The target is a bacterial SiaC family regulatory phosphoprotein domain-containing protein.

Target sequence: MEALHIEPTKSSPEITFDPGSGILRIQGQSYPENSFQFFEPVFAWLQQYLAQLAGPCTVQLNLDYLNTSSSKCLMDFIDLMEDAYSEGKQVRIEWLYDPDNDSSIELAEEFKEDLSLPFDILKLEE

Starting minibinder: HETRREKRRRIQNALEPIIEAHYEASMEAARQAGIEEKDDRGEFFRELDIGFGRFLREFTEALLAQ

Predicted starting complex, target first:
């Protein structure tokens, strides 16, 4: 399965999904004009990856801001991870926050709510 | 019995048409203001979304409490 990489823009995050390492990273901020269009290939990749996943997978989220439609997209993404966890897959989430950015922690707490999969909120080094 | 997570998912899926309507209204507002793709109108959409996002979160929490 091929890796997925999407270059960041001012309004959209960097996507770096490496199936070899099992590290799926989303980093930056997201307020694209059409979040569904932006995240469509991300969802397609994840669904294919999770269907064949046999080893550990860690999603790393380092996000400062999400508009409403991006938040819905990320919630759907995390729901797919939760479903995979419920099926016995070795999945977990790490939310990496900058201690100087109050909004990142609030986002993390919102997304962590009511999940069974391991979800760790971790301070960025430095 | 529906878990709180399942209820939140159901509520947010039911709210998706409102999110789509907000996107369409934002596109129309940009058009009427003469803000074009070449003008980096992403910041314009961000500003329109700030209040909408807060409202939708509060509305979702109120529905979850029922």

Every structure and binding effect described here is a computer prediction, not a measurement.

## Trial 1: R9F/D49N

Binder R9 forms salt bridges with target D79 and D83, while binder D49 hydrogen-bonds to target T68. What does R9F/D49N do?

It is predicted to impair binding, so the starting design remains the template, the best design so far. No reliable pose emerges. Losing both charges may weaken these polar contacts.

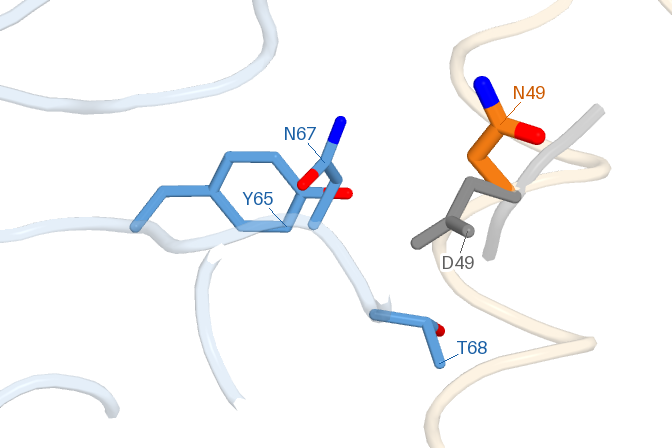
D49N beside target Y65, N67 and T68, with the old side chain gray, the new one orange and target residues blue. The close-ups each come from a single predicted structure, whose polar contacts are dashed; only those that persist from model to model count as bonds in the text.

## Trial 2: D49H/R57K

Binder D49 also rests against target N67, and binder R57 against target E110. How does D49H/R57K fare?

Predicted affinity falls, and the binder's placement is uncertain. Lysine preserves the positive charge, making the bulkier histidine the likelier culprit, though neither swap is tested alone.

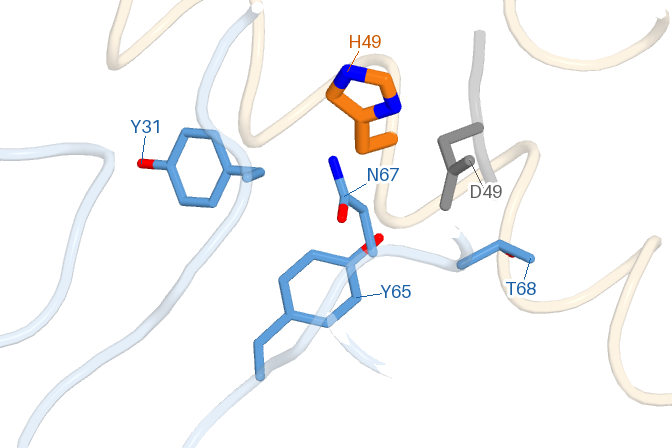
D49H near target Y31, Y65, N67 and T68.

## Trial 3: E20R

E20, in the binder's first helix, only grazes target F36. What follows from E20R?

Predicted affinity rises sharply, and this variant becomes the template. Binder R20 and I19 now lie against F36, while binder E16 gains a salt bridge to target K72, despite nearing target D76. Arginine's flat, positive tip probably suits an aromatic ring better than a carboxylate does.

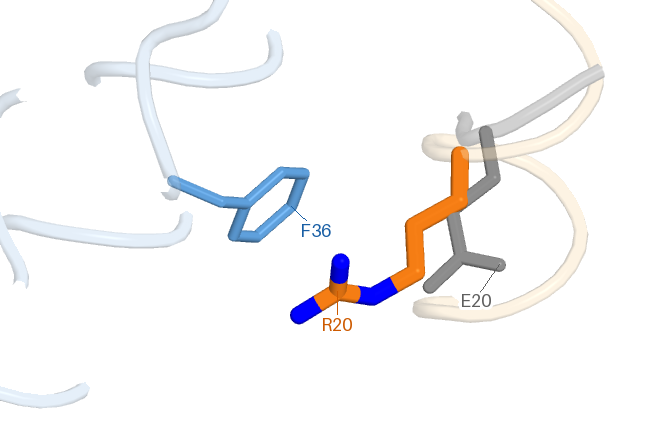
E20R beside target F36.

## Trial 4: R46E/D49Y

In the second helix, binder R46 brushes target Y65, and binder D49 bonds to the backbone and side chain of target T68. What about R46E/D49Y?

The pair is predicted to destabilize the complex greatly. No dependable pose results; tyrosine may be too large to reproduce aspartate's hydrogen bonds, and the charge reversal could also contribute.

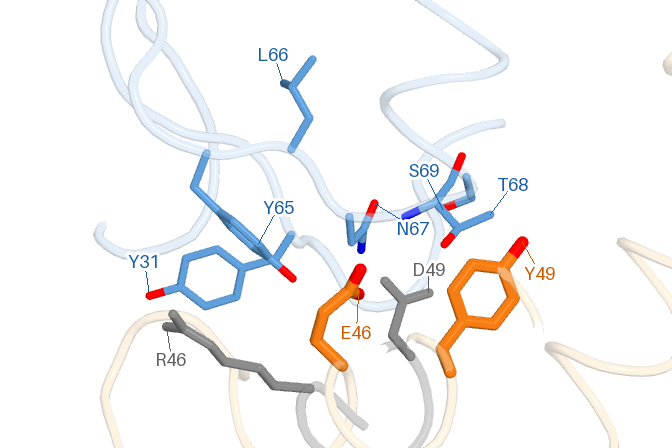
R46E/D49Y near target Y31, Y65, N67 and T68.

## Trial 5: H1G/I19M

Binder H1 has no lasting target contact, whereas binder I19 nestles among target F36, T68, S69 and K72. Does H1G/I19M matter?

Predicted affinity is essentially unchanged, and the template stays. M19 retains only the F36 and K72 contacts, suggesting some latitude in hydrophobic shape here.

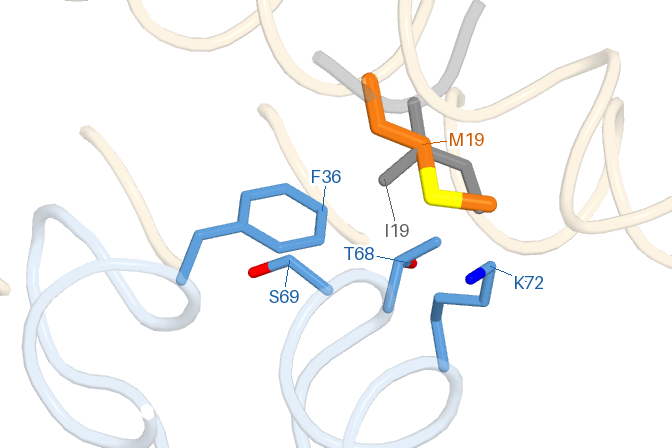
I19M among target F36, T68, S69 and K72.

## Trial 6: R20G/D49N

Binder R20 leans on target F36, and binder D49 holds target T68. Where does R20G/D49N lead?

Predicted affinity falls steeply, with no trustworthy pose. Glycine removes the side chain facing F36 and may loosen the helix, while asparagine may accept hydrogen bonds less strongly than aspartate.

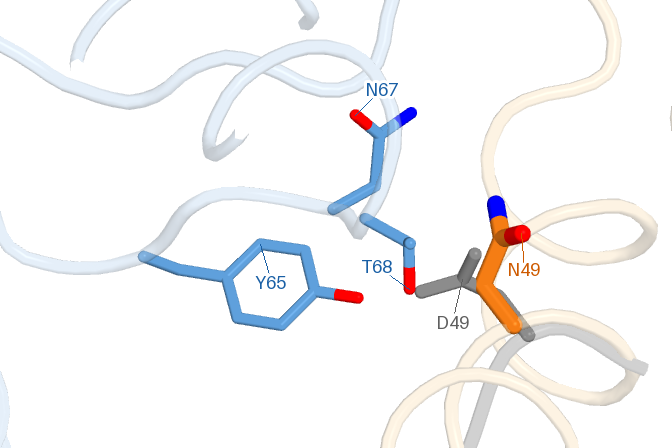
D49N with target Y65, N67 and T68.

## Trial 7: E61R

Binder E61 sits near another negative residue, target E113. What does E61R change?

Predicted binding stays about level, so E61 is kept. R61 removes the like-charge pairing but only skims target E110, suggesting that the repulsion costs little.

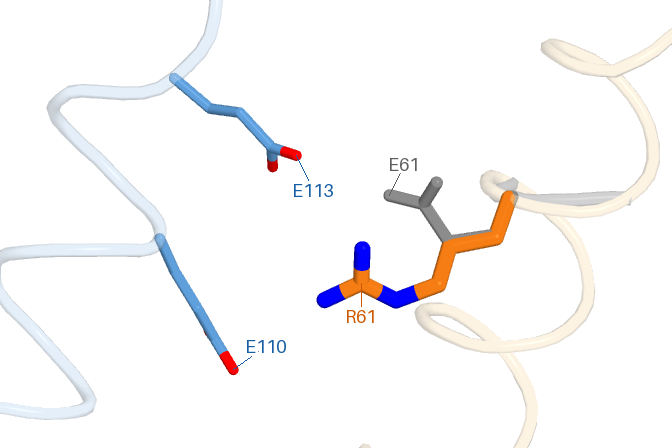
E61R near target E110 and E113.

## Trial 8: R5N/R20Y

Binder R5 forms a salt bridge with target D79 and touches target D114 and L115; binder R20 meets target F36. How does R5N/R20Y compare?

It is predicted to impair binding severely. N5 keeps only the D114 contact. Y20 still meets F36, but binder E16 loses its bridge to target K72. The missing ion pairs plausibly explain the decline, with each swap's share unknown.

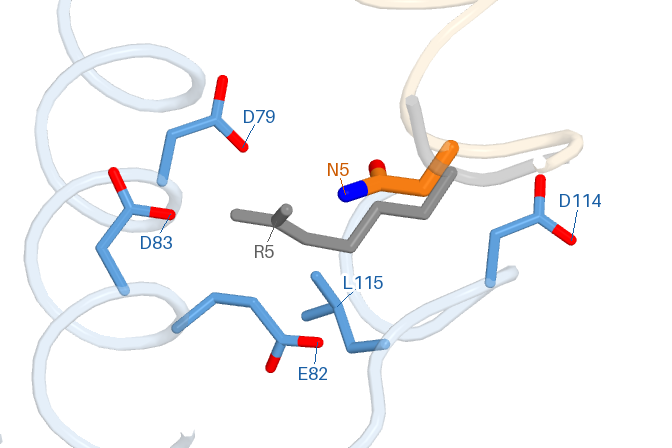
R5N near target D79, D114 and L115.

## Trial 9: N13M/R41D

Binder N13 hydrogen-bonds to target K72, and binder R41 pairs with target E33. What happens with N13M/R41D?

A large fall in affinity is predicted. M13 hardly reaches K72, D41 pairs with target K10 instead, and binder F45 loses E33. The new salt bridge apparently cannot replace the lost contacts.

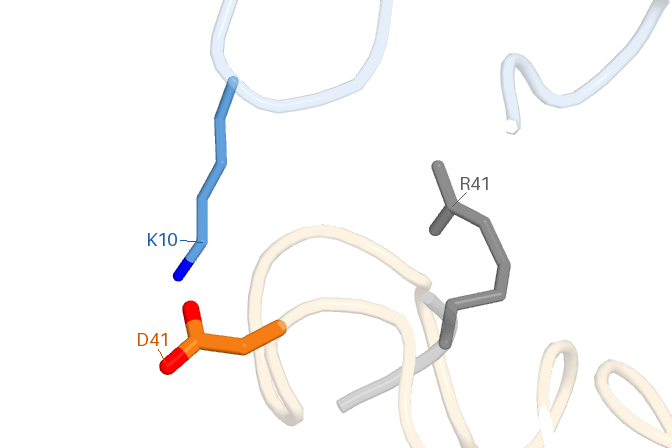
R41D beside target K10.

## Trial 10: Q12S

Binder Q12, in the first helix, lies against target K72. What is the effect of Q12S?

The swap is predicted to improve binding and joins the template. S12 hydrogen-bonds to K72 and touches target M75, while binder D40 gains a bridge to target K10. A short polar side chain may fit more snugly against this target helix.

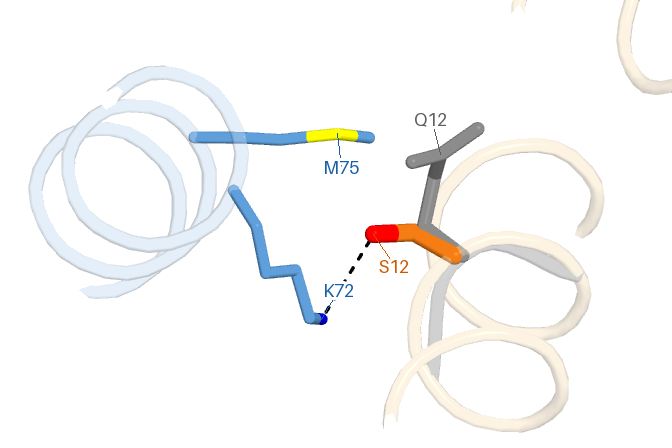
Q12S with target K72 and M75.

## Trial 11: S12P

With binder S12 engaging target K72 and M75, how does S12P perform?

Proline is predicted to destabilize the complex severely, and no credible pose is found. Its ring and missing amide hydrogen probably distort the helix, and it lacks serine's hydroxyl.

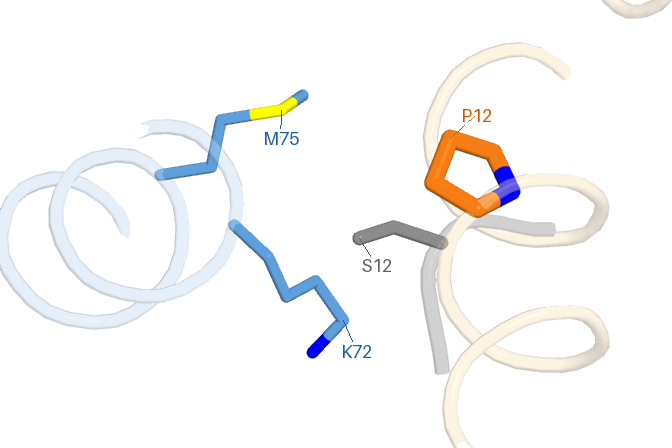
S12P with target K72 and M75.

## Trial 12: Y23V/F45M

Binder Y23 contacts target loop residues E33 and N34, and binder F45 also meets E33. What comes of Y23V/F45M?

The pair is predicted to stabilize the complex greatly and is carried forward. V23 touches N34, and M45 touches E33. Binder R4, K38 and D39 gain contacts with target E113, E33 and T9, respectively. Removing two bulky rings may let the binder settle against the loop, though neither swap can be credited alone.

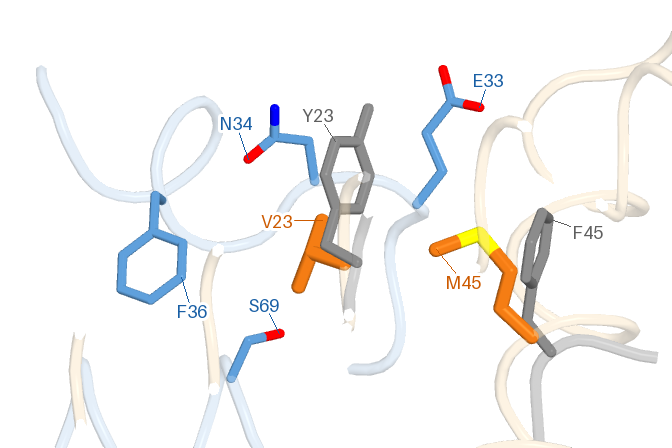
Y23V/F45M near target E33, N34, F36 and S69.

## Trial 13: F52S/R57N

Binder F52 presses against target T68, while binder R57 now forms a salt bridge with target E110. What does F52S/R57N bring?

Predicted affinity falls markedly. S52 merely brushes target Y65 and L66, and N57 touches E110 without pairing charges. Binder R54 gains bridges to target E106 and E110, but binder R8 and S12 lose target M75, suggesting a shift to a poorer fit.

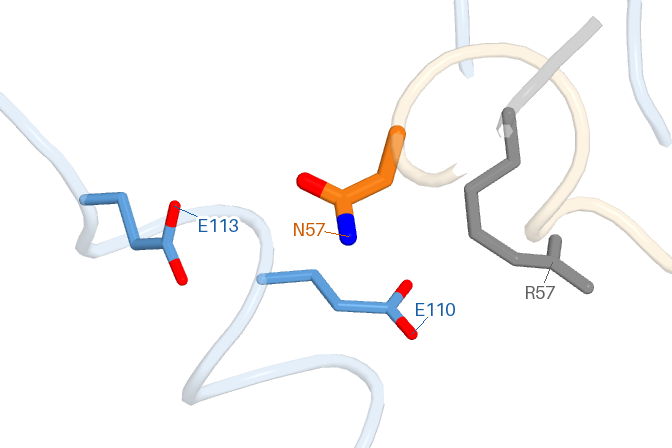
R57N near target E110 and E113.

## Trial 14: R9H/R41K

Binder R9 bridges target D79 and D83, and binder R41 bridges target E33. How does the complex respond to R9H/R41K?

The swaps are predicted to destabilize it substantially. K41 preserves its salt bridge, whereas H9 hydrogen-bonds to D79 and loses D83. Binder R8 and S12 also lose contacts. The shorter, mostly neutral histidine is the likelier cause.

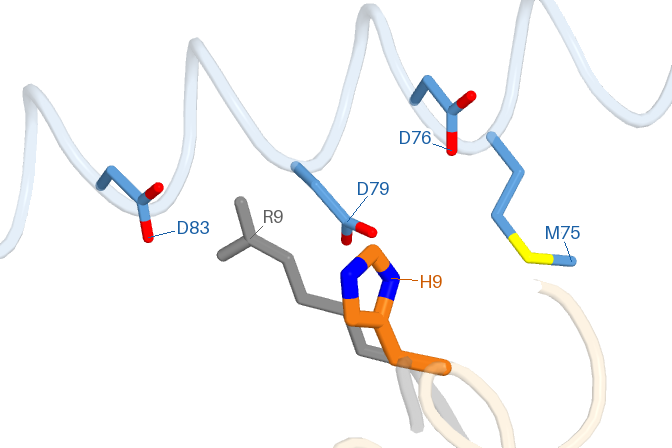
R9H near target M75, D76, D79 and D83.

## Trial 15: L56I

Binder L56 makes glancing contact with target T68. Does L56I alter binding?

Little change is predicted, and the template keeps leucine. I56 sits more firmly against T68, but binder R4 loses its bridge to target E113 and binder S12 its backbone hydrogen bond to target K72. These effects may cancel.

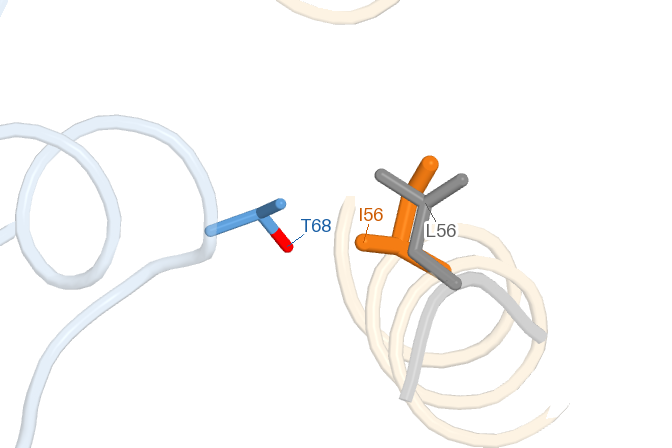
L56I beside target T68.

## Trial 16: R20P/V23I

Binder R20 and V23 touch target F36 and N34, respectively. What results from R20P/V23I?

The combination is predicted to impair binding heavily. Neither new residue holds a target contact, and binder M27 loses target E33. Proline probably disrupts the first helix; isoleucine's own effect is unresolved.

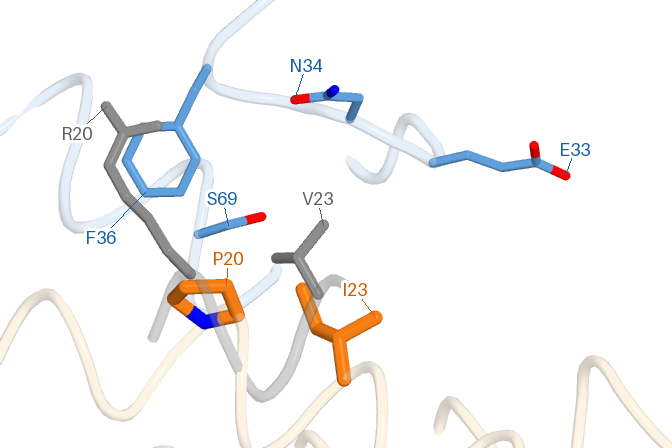
R20P/V23I near target E33, N34, F36 and S69.

## Trial 17: E43A/F59L

Binder E43 rests on target Y31, while binder F59 has no consistent target partner. How does E43A/F59L turn out?

Predicted affinity rises, and both swaps enter the template. A43 scarcely reaches Y31, L59 still lacks a partner, and binder D39 gains contact with target S11. These contacts do not clearly explain the gain.

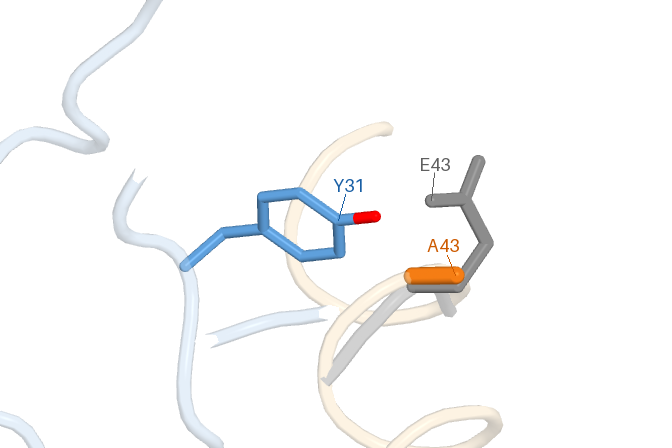
E43A beside target Y31.

## What the predictions favor

The best design overall carries Q12S/E20R/Y23V/E43A/F45M/F59L and is predicted to bind far better than the start.

Its sequence: HETRREKRRRISNALEPIIRAHVEASMEAARQAGIEEKDDRGAFMRELDIGFGRFLRELTEALLAQ

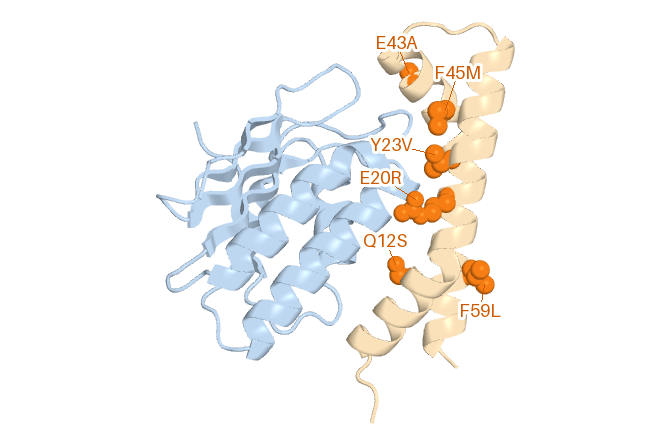
The final complex, with the target pale blue, the binder pale orange and side chains that differ from the start as orange spheres.

On the binder's first helix, the modelled interface uses arginines at 4, 5, 8 and 9 to meet the target's acidic D79, D83, E113 and D114. Single swaps support serine at binder position 12, beside target K72 and M75, and arginine at 20, against target F36. Binder N13 and E16 give K72 polar partners, while position 19 accepts isoleucine or methionine.

On the second helix, the predictions favor keeping D49 and F52 against target T68, with positive residues at 41 and 57 for target E33 and E110. Beside the target's E33 loop, valine at binder position 23 and methionine at 45 are jointly preferred to aromatic rings. These preferences come from paired swaps, so individual contributions remain uncertain.

The predictions argue against putting proline in the first helix, giving up the salt bridges to target D79, or replacing binder D49.